# Nanobody edits against a Rotaria caspase p20 domain

A phenylalanine on one strand of the target meets the starting nanobody in two ways: its ring lies against side chains from CDR1 and CDR3, and its backbone pairs with CDR3. The target is a caspase family p20 domain-containing protein from Rotaria magnacalcarata, possibly one domain of it. All structures and binding effects here are computed and would need confirming by experiment.

Target sequence: MTSATLRSKKRALVIGIDQYVDKASTLQTCVADAIDLGKALREIKFEISQETNCSYTRFKEMTDNFMRTIQNGDFIVFYFAGHGLQSDDKNYLLSSDYC

Starting nanobody: QVQLVESGGGLVQAGGSLRLSCAASERIESAFYMGWFRQAPGKEREFVAAINIRGGSTDYADSVKGRFTISRDNNKNTISLQMNSLKPEDTAVYYCAALRLVPRGGGRIGELHWGQGTQVTVSS

Computed backbone of the complex, before any changes:
Amino acid sequence: MTSATLRSKKRALVIGIDQYVDKASTLQTCVADAIDLGKALREIKFEISQETNCSYTRFKEMTDNFMRTIQNGDFIVFYFAGHGLQSDDKNYLLSSDYC
Amino acid sequence: QVQLVESGGGLVQAGGSLRLSCAASERIESAFYMGWFRQAPGKEREFVAAINIRGGSTDYADSVKGRFTISRDNNKNTISLQMNSLKPEDTAVYYCAALRLVPRGGGRIGELHWGQGTQVTVSS
């Protein structure tokens, strides 16, 4: 994308995680919600990056790339559905391979 | 509602150093990423550096690796960018950015916030 063709872009990163190493941590709707949101955003011409049940390594690759490519004036959606953990005033998003 | 305020910009000779700071009006622990972007006259805003607030991992544009260091201050609501070995090509307005996660619809959605920028000028 160039400045001459760089109109405001609609970009989304959409992640849903239901499955975890600890099966007691399984969720029911996060993957479906992510897929539904991705579909809705695509209908209004968002460029979608979407992952379901991804590893930490893949999660990091996608979120780092998303942060790198943000431009001023873009319409941005970042969505995560899955477990979070709060410990020592920190909030973590848990990928599928969390132990 | 989140406000980001940059400081520490200025005029410096090539080879010199500056340290930029970005103060957030809310605790940065609620942010997922924070980072620095820059925009030179007539150019698009470009990525400089980012830090994942929770894990502490950092990422840099190739043009600044080894010269710039992003960090967070554990006792303050700030992130910093240490800029060493500055070159005239580093002249730009530097913007702080934060991607905050907020609850929405059974998940979390990112809100992207920008500061107003601080000028860095590197003279030859």

Numbering runs sequentially along each chain, without an antibody scheme. That phenylalanine is target Phe78, which forms a largely hydrophobic patch with Leu93 and the helix residues Phe59 and Thr63. The same helix continues through Asp64, Met67 and Arg68. Each variant is made from, and compared with, the best design so far, called the parent.

Variant 1. The predicted effect of E29K with F32N on affinity is strongly detrimental. In the parent, binder Glu29 rests against target Asp89, and binder Phe32 sits among target Phe59, Thr63, Phe78 and Leu93. The variant has no reliable pose. A small polar amide probably fills that patch poorly, though the charge reversal may also contribute.

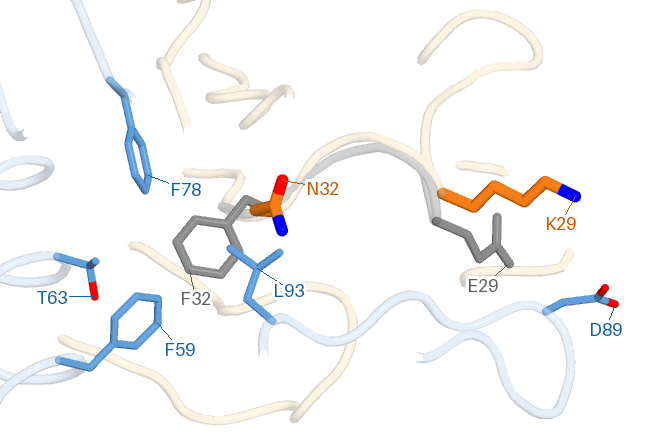
F32N and E29K laid onto the parent's pose near target Phe59, Phe78, Asp89 and Leu93, with old side chains gray, new ones orange and target residues blue. Throughout, dashed lines are the polar contacts of just the one model drawn; some don't hold up in repeat predictions, and the text doesn't count them.

Variant 2. For M34F with L101F, modelled binding is far weaker than the parent's. Binder Met34 only grazes target Met67, while binder Leu101 lies against target Phe78 and Leu93. The variant cannot be placed with confidence. Either ring could cause crowding, Phe101 at the interface or Phe34 within the nanobody.

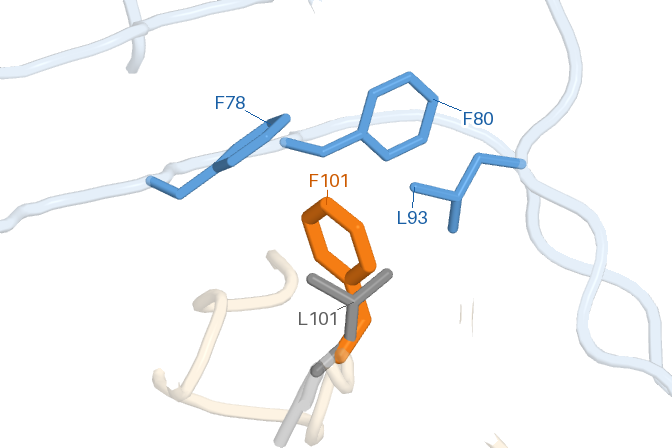
L101F beside target Phe78, Phe80 and Leu93.

Variant 3. G110S is predicted to be favorable for binding. Binder Gly110 already forms a backbone-to-backbone hydrogen bond with target Phe78. Serine keeps it, adds another hydrogen bond to that backbone and packs against the residue, although binder Leu99 loses its own contact with Phe78. A small hydroxyl side chain seems to reinforce the pairing without obstructing it. This variant becomes the parent.

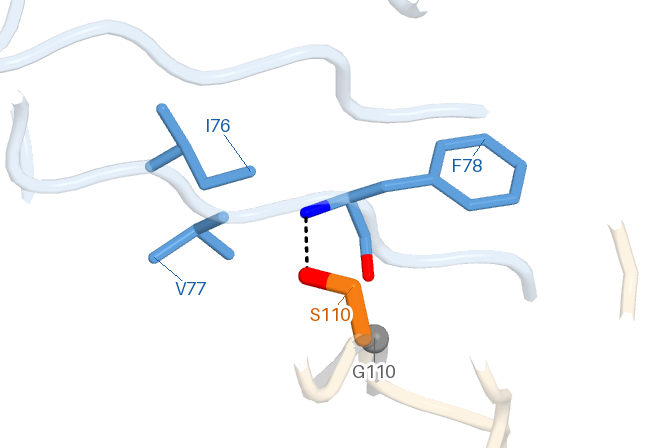
G110S alongside target Ile76, Val77 and Phe78.

Variant 4. The expected effect of S57T with L99D is a large loss of affinity. Binder Ser57 just reaches target Lys60, and binder Leu99 brushes target Met67 and Ile76. No dependable pose remains. A carboxylate among nonpolar groups is plausibly costly, but such light contacts explain little and neither edit is isolated.

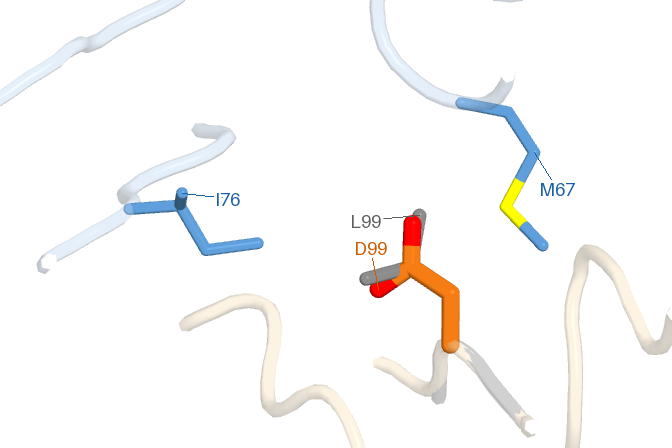
L99D laid onto the parent's pose near target Met67 and Ile76.

Variant 5. With R27I and R54I, computed binding is weaker than the parent's. Binder Arg27 gives up its salt bridge to target Asp89, and Ile27 finds no lasting partner. Binder position 54 shifts from target Asn91 and Tyr92 to Phe59 and Leu93. New hydrogen bonds form elsewhere, but binder Tyr33 and Ala50 lose some packing on the helix. The missing charge pair may be part of the cost.

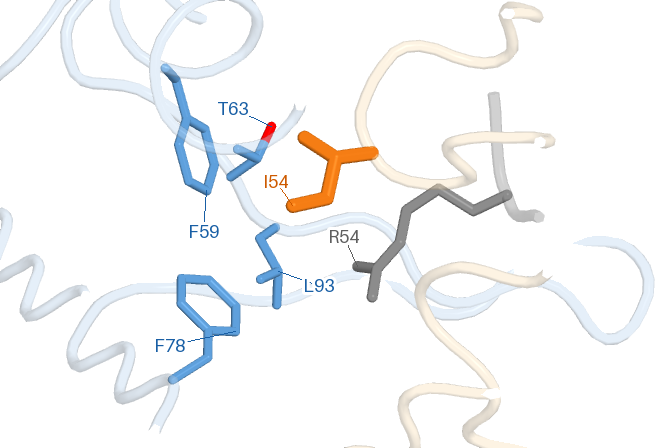
R54I near target Phe59, Thr63, Phe78 and Leu93, with the parent laid onto the new pose.

Variant 6. Y33W is modelled as highly unfavorable for binding. Binder Tyr33 hydrogen-bonds to target Thr63 and Asp64 and packs against both, as well as Met67. With tryptophan, the pose becomes uncertain. The indole is larger and has no hydroxyl, so it probably matches neither the space nor the polar partners on this helix.

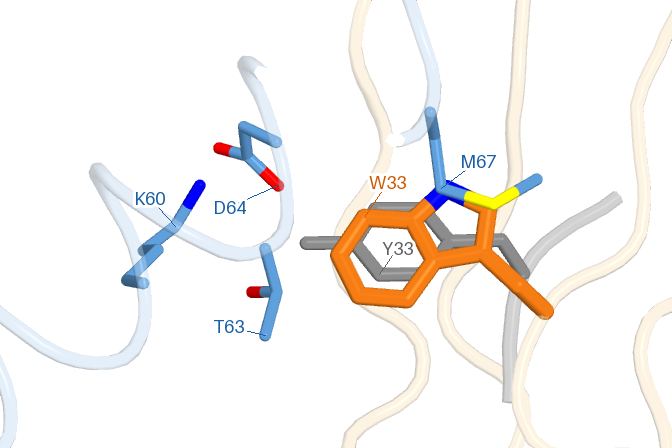
Y33W facing target Lys60, Thr63, Asp64 and Met67.

Variant 7. The effect of G35Y with R54L on predicted affinity is severely detrimental. Binder Gly35 is in marginal contact with target Met67, and binder Arg54 lies on target Asn91 and Tyr92. No convincing complex emerges. A tyrosine may not fit where there was no side chain, and leucine removes a polar group, but the two effects cannot be separated.

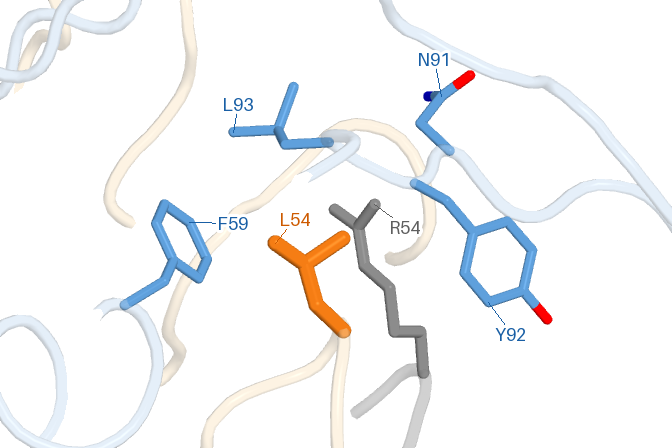
R54L near target Phe59, Asn91, Tyr92 and Leu93.

Variant 8. The Y33M variant is expected to bind more weakly than the parent. Binder Met33 keeps the packing on target Met67 but loses the tyrosine's hydrogen bonds and packing with Thr63 and Asp64. Binder Asp59 also comes close to the like-charged target Asp64. A flexible nonpolar chain apparently does only the hydrophobic part of the tyrosine's job.

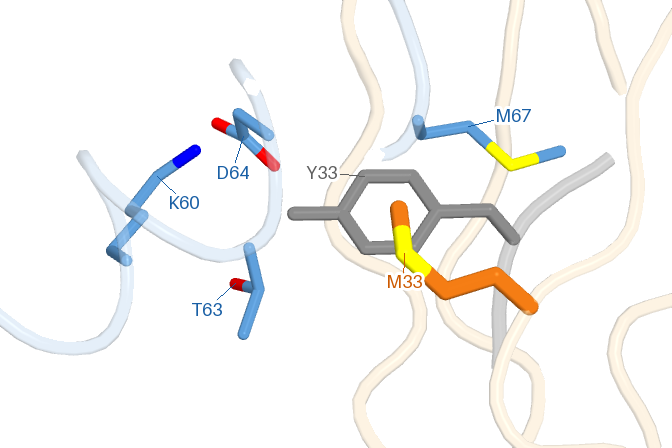
Y33M facing target Lys60, Thr63, Asp64 and Met67.

Variant 9. Y33V with L99F is predicted to be very unfavorable for binding, and no trustworthy pose is found. Valine is short and cannot supply the hydrogen bonds of binder Tyr33 to target Thr63 and Asp64, which fits the single edits at this position. Binder Phe99 also adds bulk where leucine skims target Met67 and Ile76, with unknown effect.

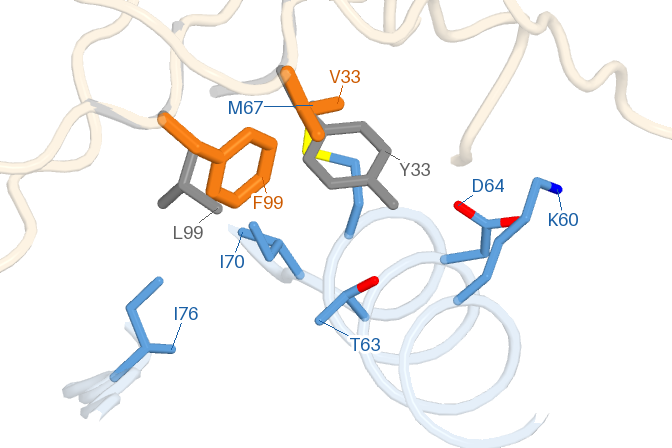
Y33V and L99F laid onto the parent's pose near target Thr63, Asp64, Met67 and Ile76.

Variant 10. The computed effect of E29L with L101I is a steep drop in affinity. Binder Glu29 has only slight contact with target Asp89 and Lys90, while binder Leu101 packs against target Phe78 and Leu93. The variant's placement is unreliable. Isoleucine branches closer to the backbone and may fit differently, but the contacts do not account for so large a loss.

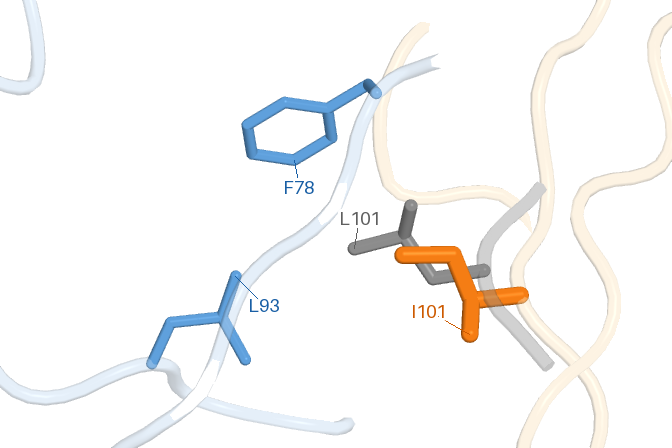
L101I laid onto the parent's pose beside target Phe78 and Leu93.

Variant 11. For Y33F with L99T, predicted binding falls far below the parent's, with no well-defined pose. Binder Phe33 retains the ring but lacks the hydroxyl that can bond to target Thr63 and Asp64. Binder Thr99 brings a shorter, more polar group toward target Met67 and Ile76. The hydroxyl may matter, though this pair does not isolate it.

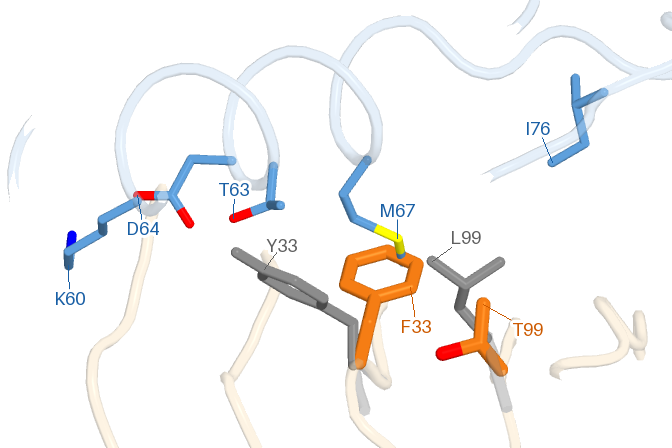
Y33F and L99T laid onto the parent's pose near target Thr63, Asp64, Met67 and Ile76.

Variant 12. D59Q with S110W is computed to be strongly unfavorable for binding. In the parent, binder Asp59 forms a salt bridge with target Arg68, and binder Ser110 lies close along target Phe78. The variant does not dock convincingly. Glutamine removes the charge, and tryptophan may be too bulky for a backbone pairing that accommodates glycine or serine.

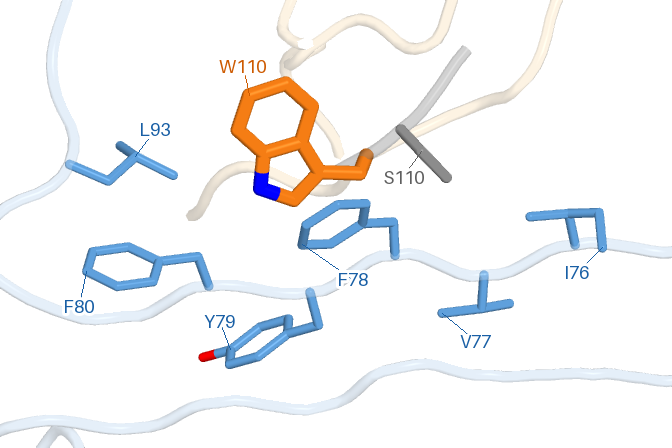
S110W beside the target strand from Ile76 to Phe80, and Leu93.

Variant 13. The modelled effect of F32L on affinity is sharply detrimental. The ring of binder Phe32 spans target Phe59, Thr63, Phe78 and Leu93, and with leucine no credible pose survives. Since this edit stands alone and remains hydrophobic, it suggests that the patch needs the size and flat shape of the ring.

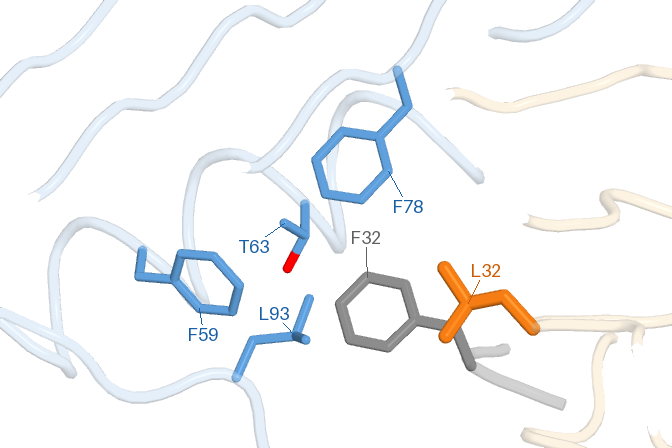
F32L among target Phe59, Thr63, Phe78 and Leu93.

Variant 14. With R54N and G106S, predicted binding is stronger than the parent's. Binder Asn54 keeps the arginine's contact with target Tyr92 and lets go of Asn91. Binder Ser106 hydrogen-bonds to target Asp33, whereas glycine only brushed Tyr79, and binder Arg108 gains packing on target Leu93. The hydroxyl-to-carboxylate bond is a plausible source of the gain, but credit is shared. Both edits pass into the new parent.

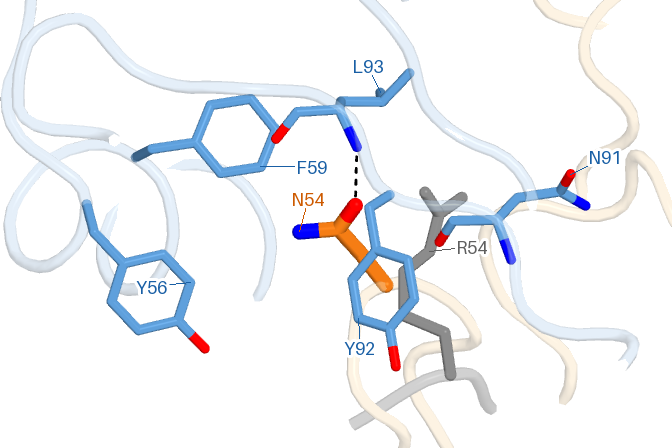
R54N near target Tyr56, Phe59, Asn91, Tyr92 and Leu93.

Variant 15. G55L with A97K is expected to be highly unfavorable for binding. Binder Leu55 packs against target Tyr56, Phe59 and Lys60, where glycine only grazed Tyr92. Binder Lys97, replacing an alanine without steady contacts, just reaches target Met67 and Ile70. Despite new hydrogen bonds elsewhere, binder Phe37 and Ala50 lose their packing on Met67, and Leu112 loses Ile70. The lysine's charge may disturb this nonpolar area, though it is not tested alone.

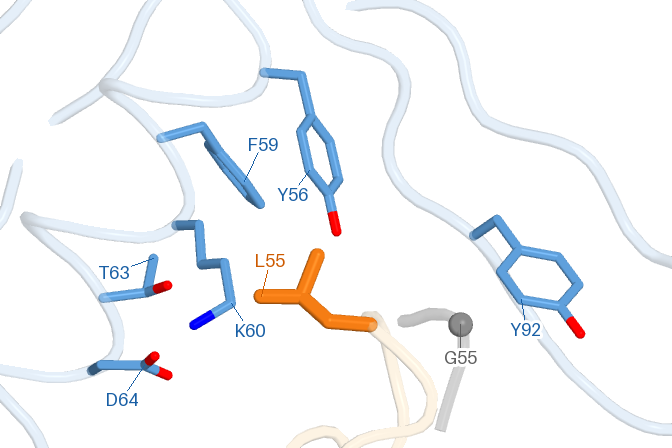
G55L near target Tyr56, Phe59, Lys60 and Tyr92.

Variant 16. The predicted effect of N54V with G107S is a major loss of affinity. Binder Asn54 rests on target Tyr92, and binder Gly107 lightly meets target Tyr79, Phe80 and Ala81. The variant's pose is unresolved. Valine removes a polar group, and serine may crowd the strand or restrict the CDR3 turn; either could be responsible.

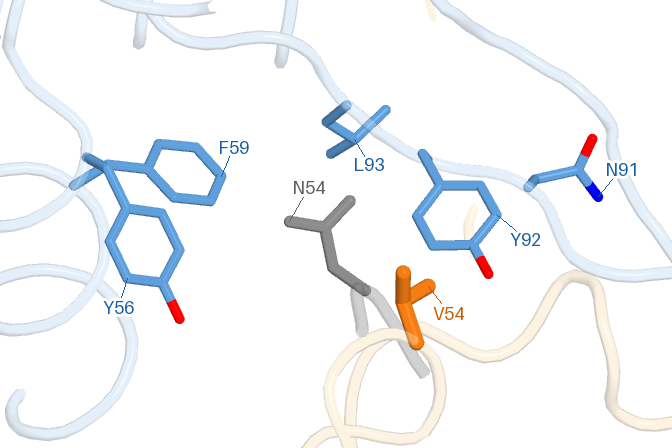
N54V near target Tyr56, Phe59, Asn91, Tyr92 and Leu93.

Variant 17. For D59V, modelled binding is on par with the parent's. Binder position 59 trades its salt bridge to target Arg68 for packing on Asp64 and Arg68. With target Asp64 so near, the aspartate's attraction may be partly offset by repulsion, making its charge dispensable. The edit is not carried forward.

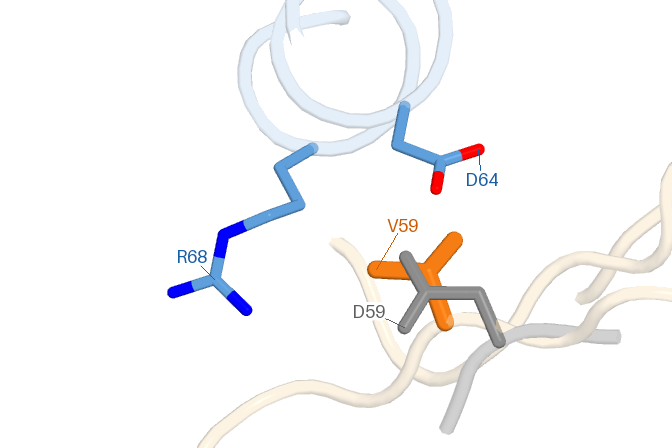
D59V beside target Asp64 and Arg68.

Variant 18. G55F with I109F is predicted to be favorable for binding. Binder Phe55 exchanges glycine's faint contact with target Tyr92 for packing on Tyr56, Phe59 and Lys60, plus a backbone hydrogen bond to Tyr56. Binder Phe109 covers target Leu37 and Tyr79 as well as the Val77 that isoleucine touched. Binder Asn52 gains hydrogen bonds to target Thr63 and Asp64, while binder Tyr33 loses some of its hold on them. Both rings probably bury more nonpolar surface, though their shares are unknown. Both edits are kept.

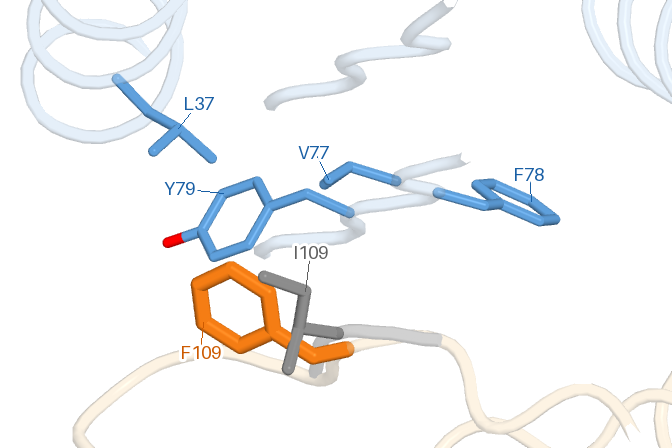
I109F beside target Leu37, Val77, Phe78 and Tyr79.

The best design overall is variant 18, carrying R54N, G55F, G106S, I109F and G110S. It is predicted to bind far better than the starting nanobody, with a confidently modelled interface.

Final nanobody: QVQLVESGGGLVQAGGSLRLSCAASERIESAFYMGWFRQAPGKEREFVAAININFGSTDYADSVKGRFTISRDNNKNTISLQMNSLKPEDTAVYYCAALRLVPRGSGRFSELHWGQGTQVTVSS

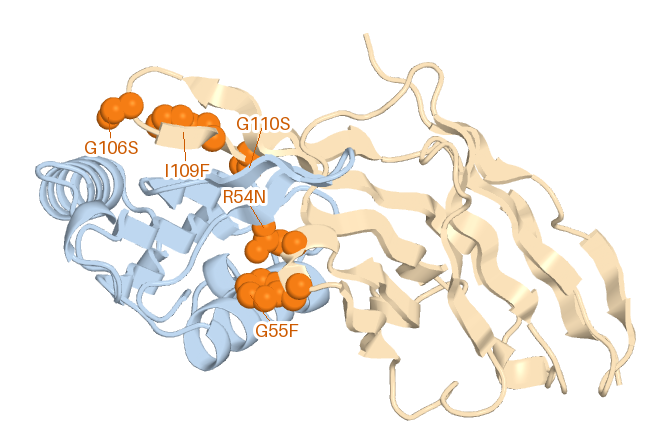
The whole final complex, with the target pale blue, the binder pale orange and side chains that differ from the start as orange spheres.

The predictions favor a binder that pairs CDR3 with the target strand and covers the neighboring hydrophobic surface. Binder positions 108 and 110 make backbone bonds to target Phe80 and Phe78, with serine preferred to glycine at 110. Binder Phe32 fills the patch formed by target Phe59, Thr63, Phe78 and Leu93, assisted by Leu101. Tyrosine is the best residue tried at binder position 33, although in the final design it mainly packs on target Met67 while Asn52 bonds to Thr63 and Asp64.

Around this core, the models favor phenylalanines at binder positions 55 and 109, and the small polar Asn54 and Ser106 near target Leu93 and Asp33, each supported only as a pair. Binder position 59 accepts aspartate or valine. The clearest things to avoid are leucine at 32 and tryptophan or methionine at 33. Paired edits also argue, less firmly, against bulk at 35 or 110, charge at 97 or 99, aliphatic residues at 54, and replacing Leu101 or Gly107.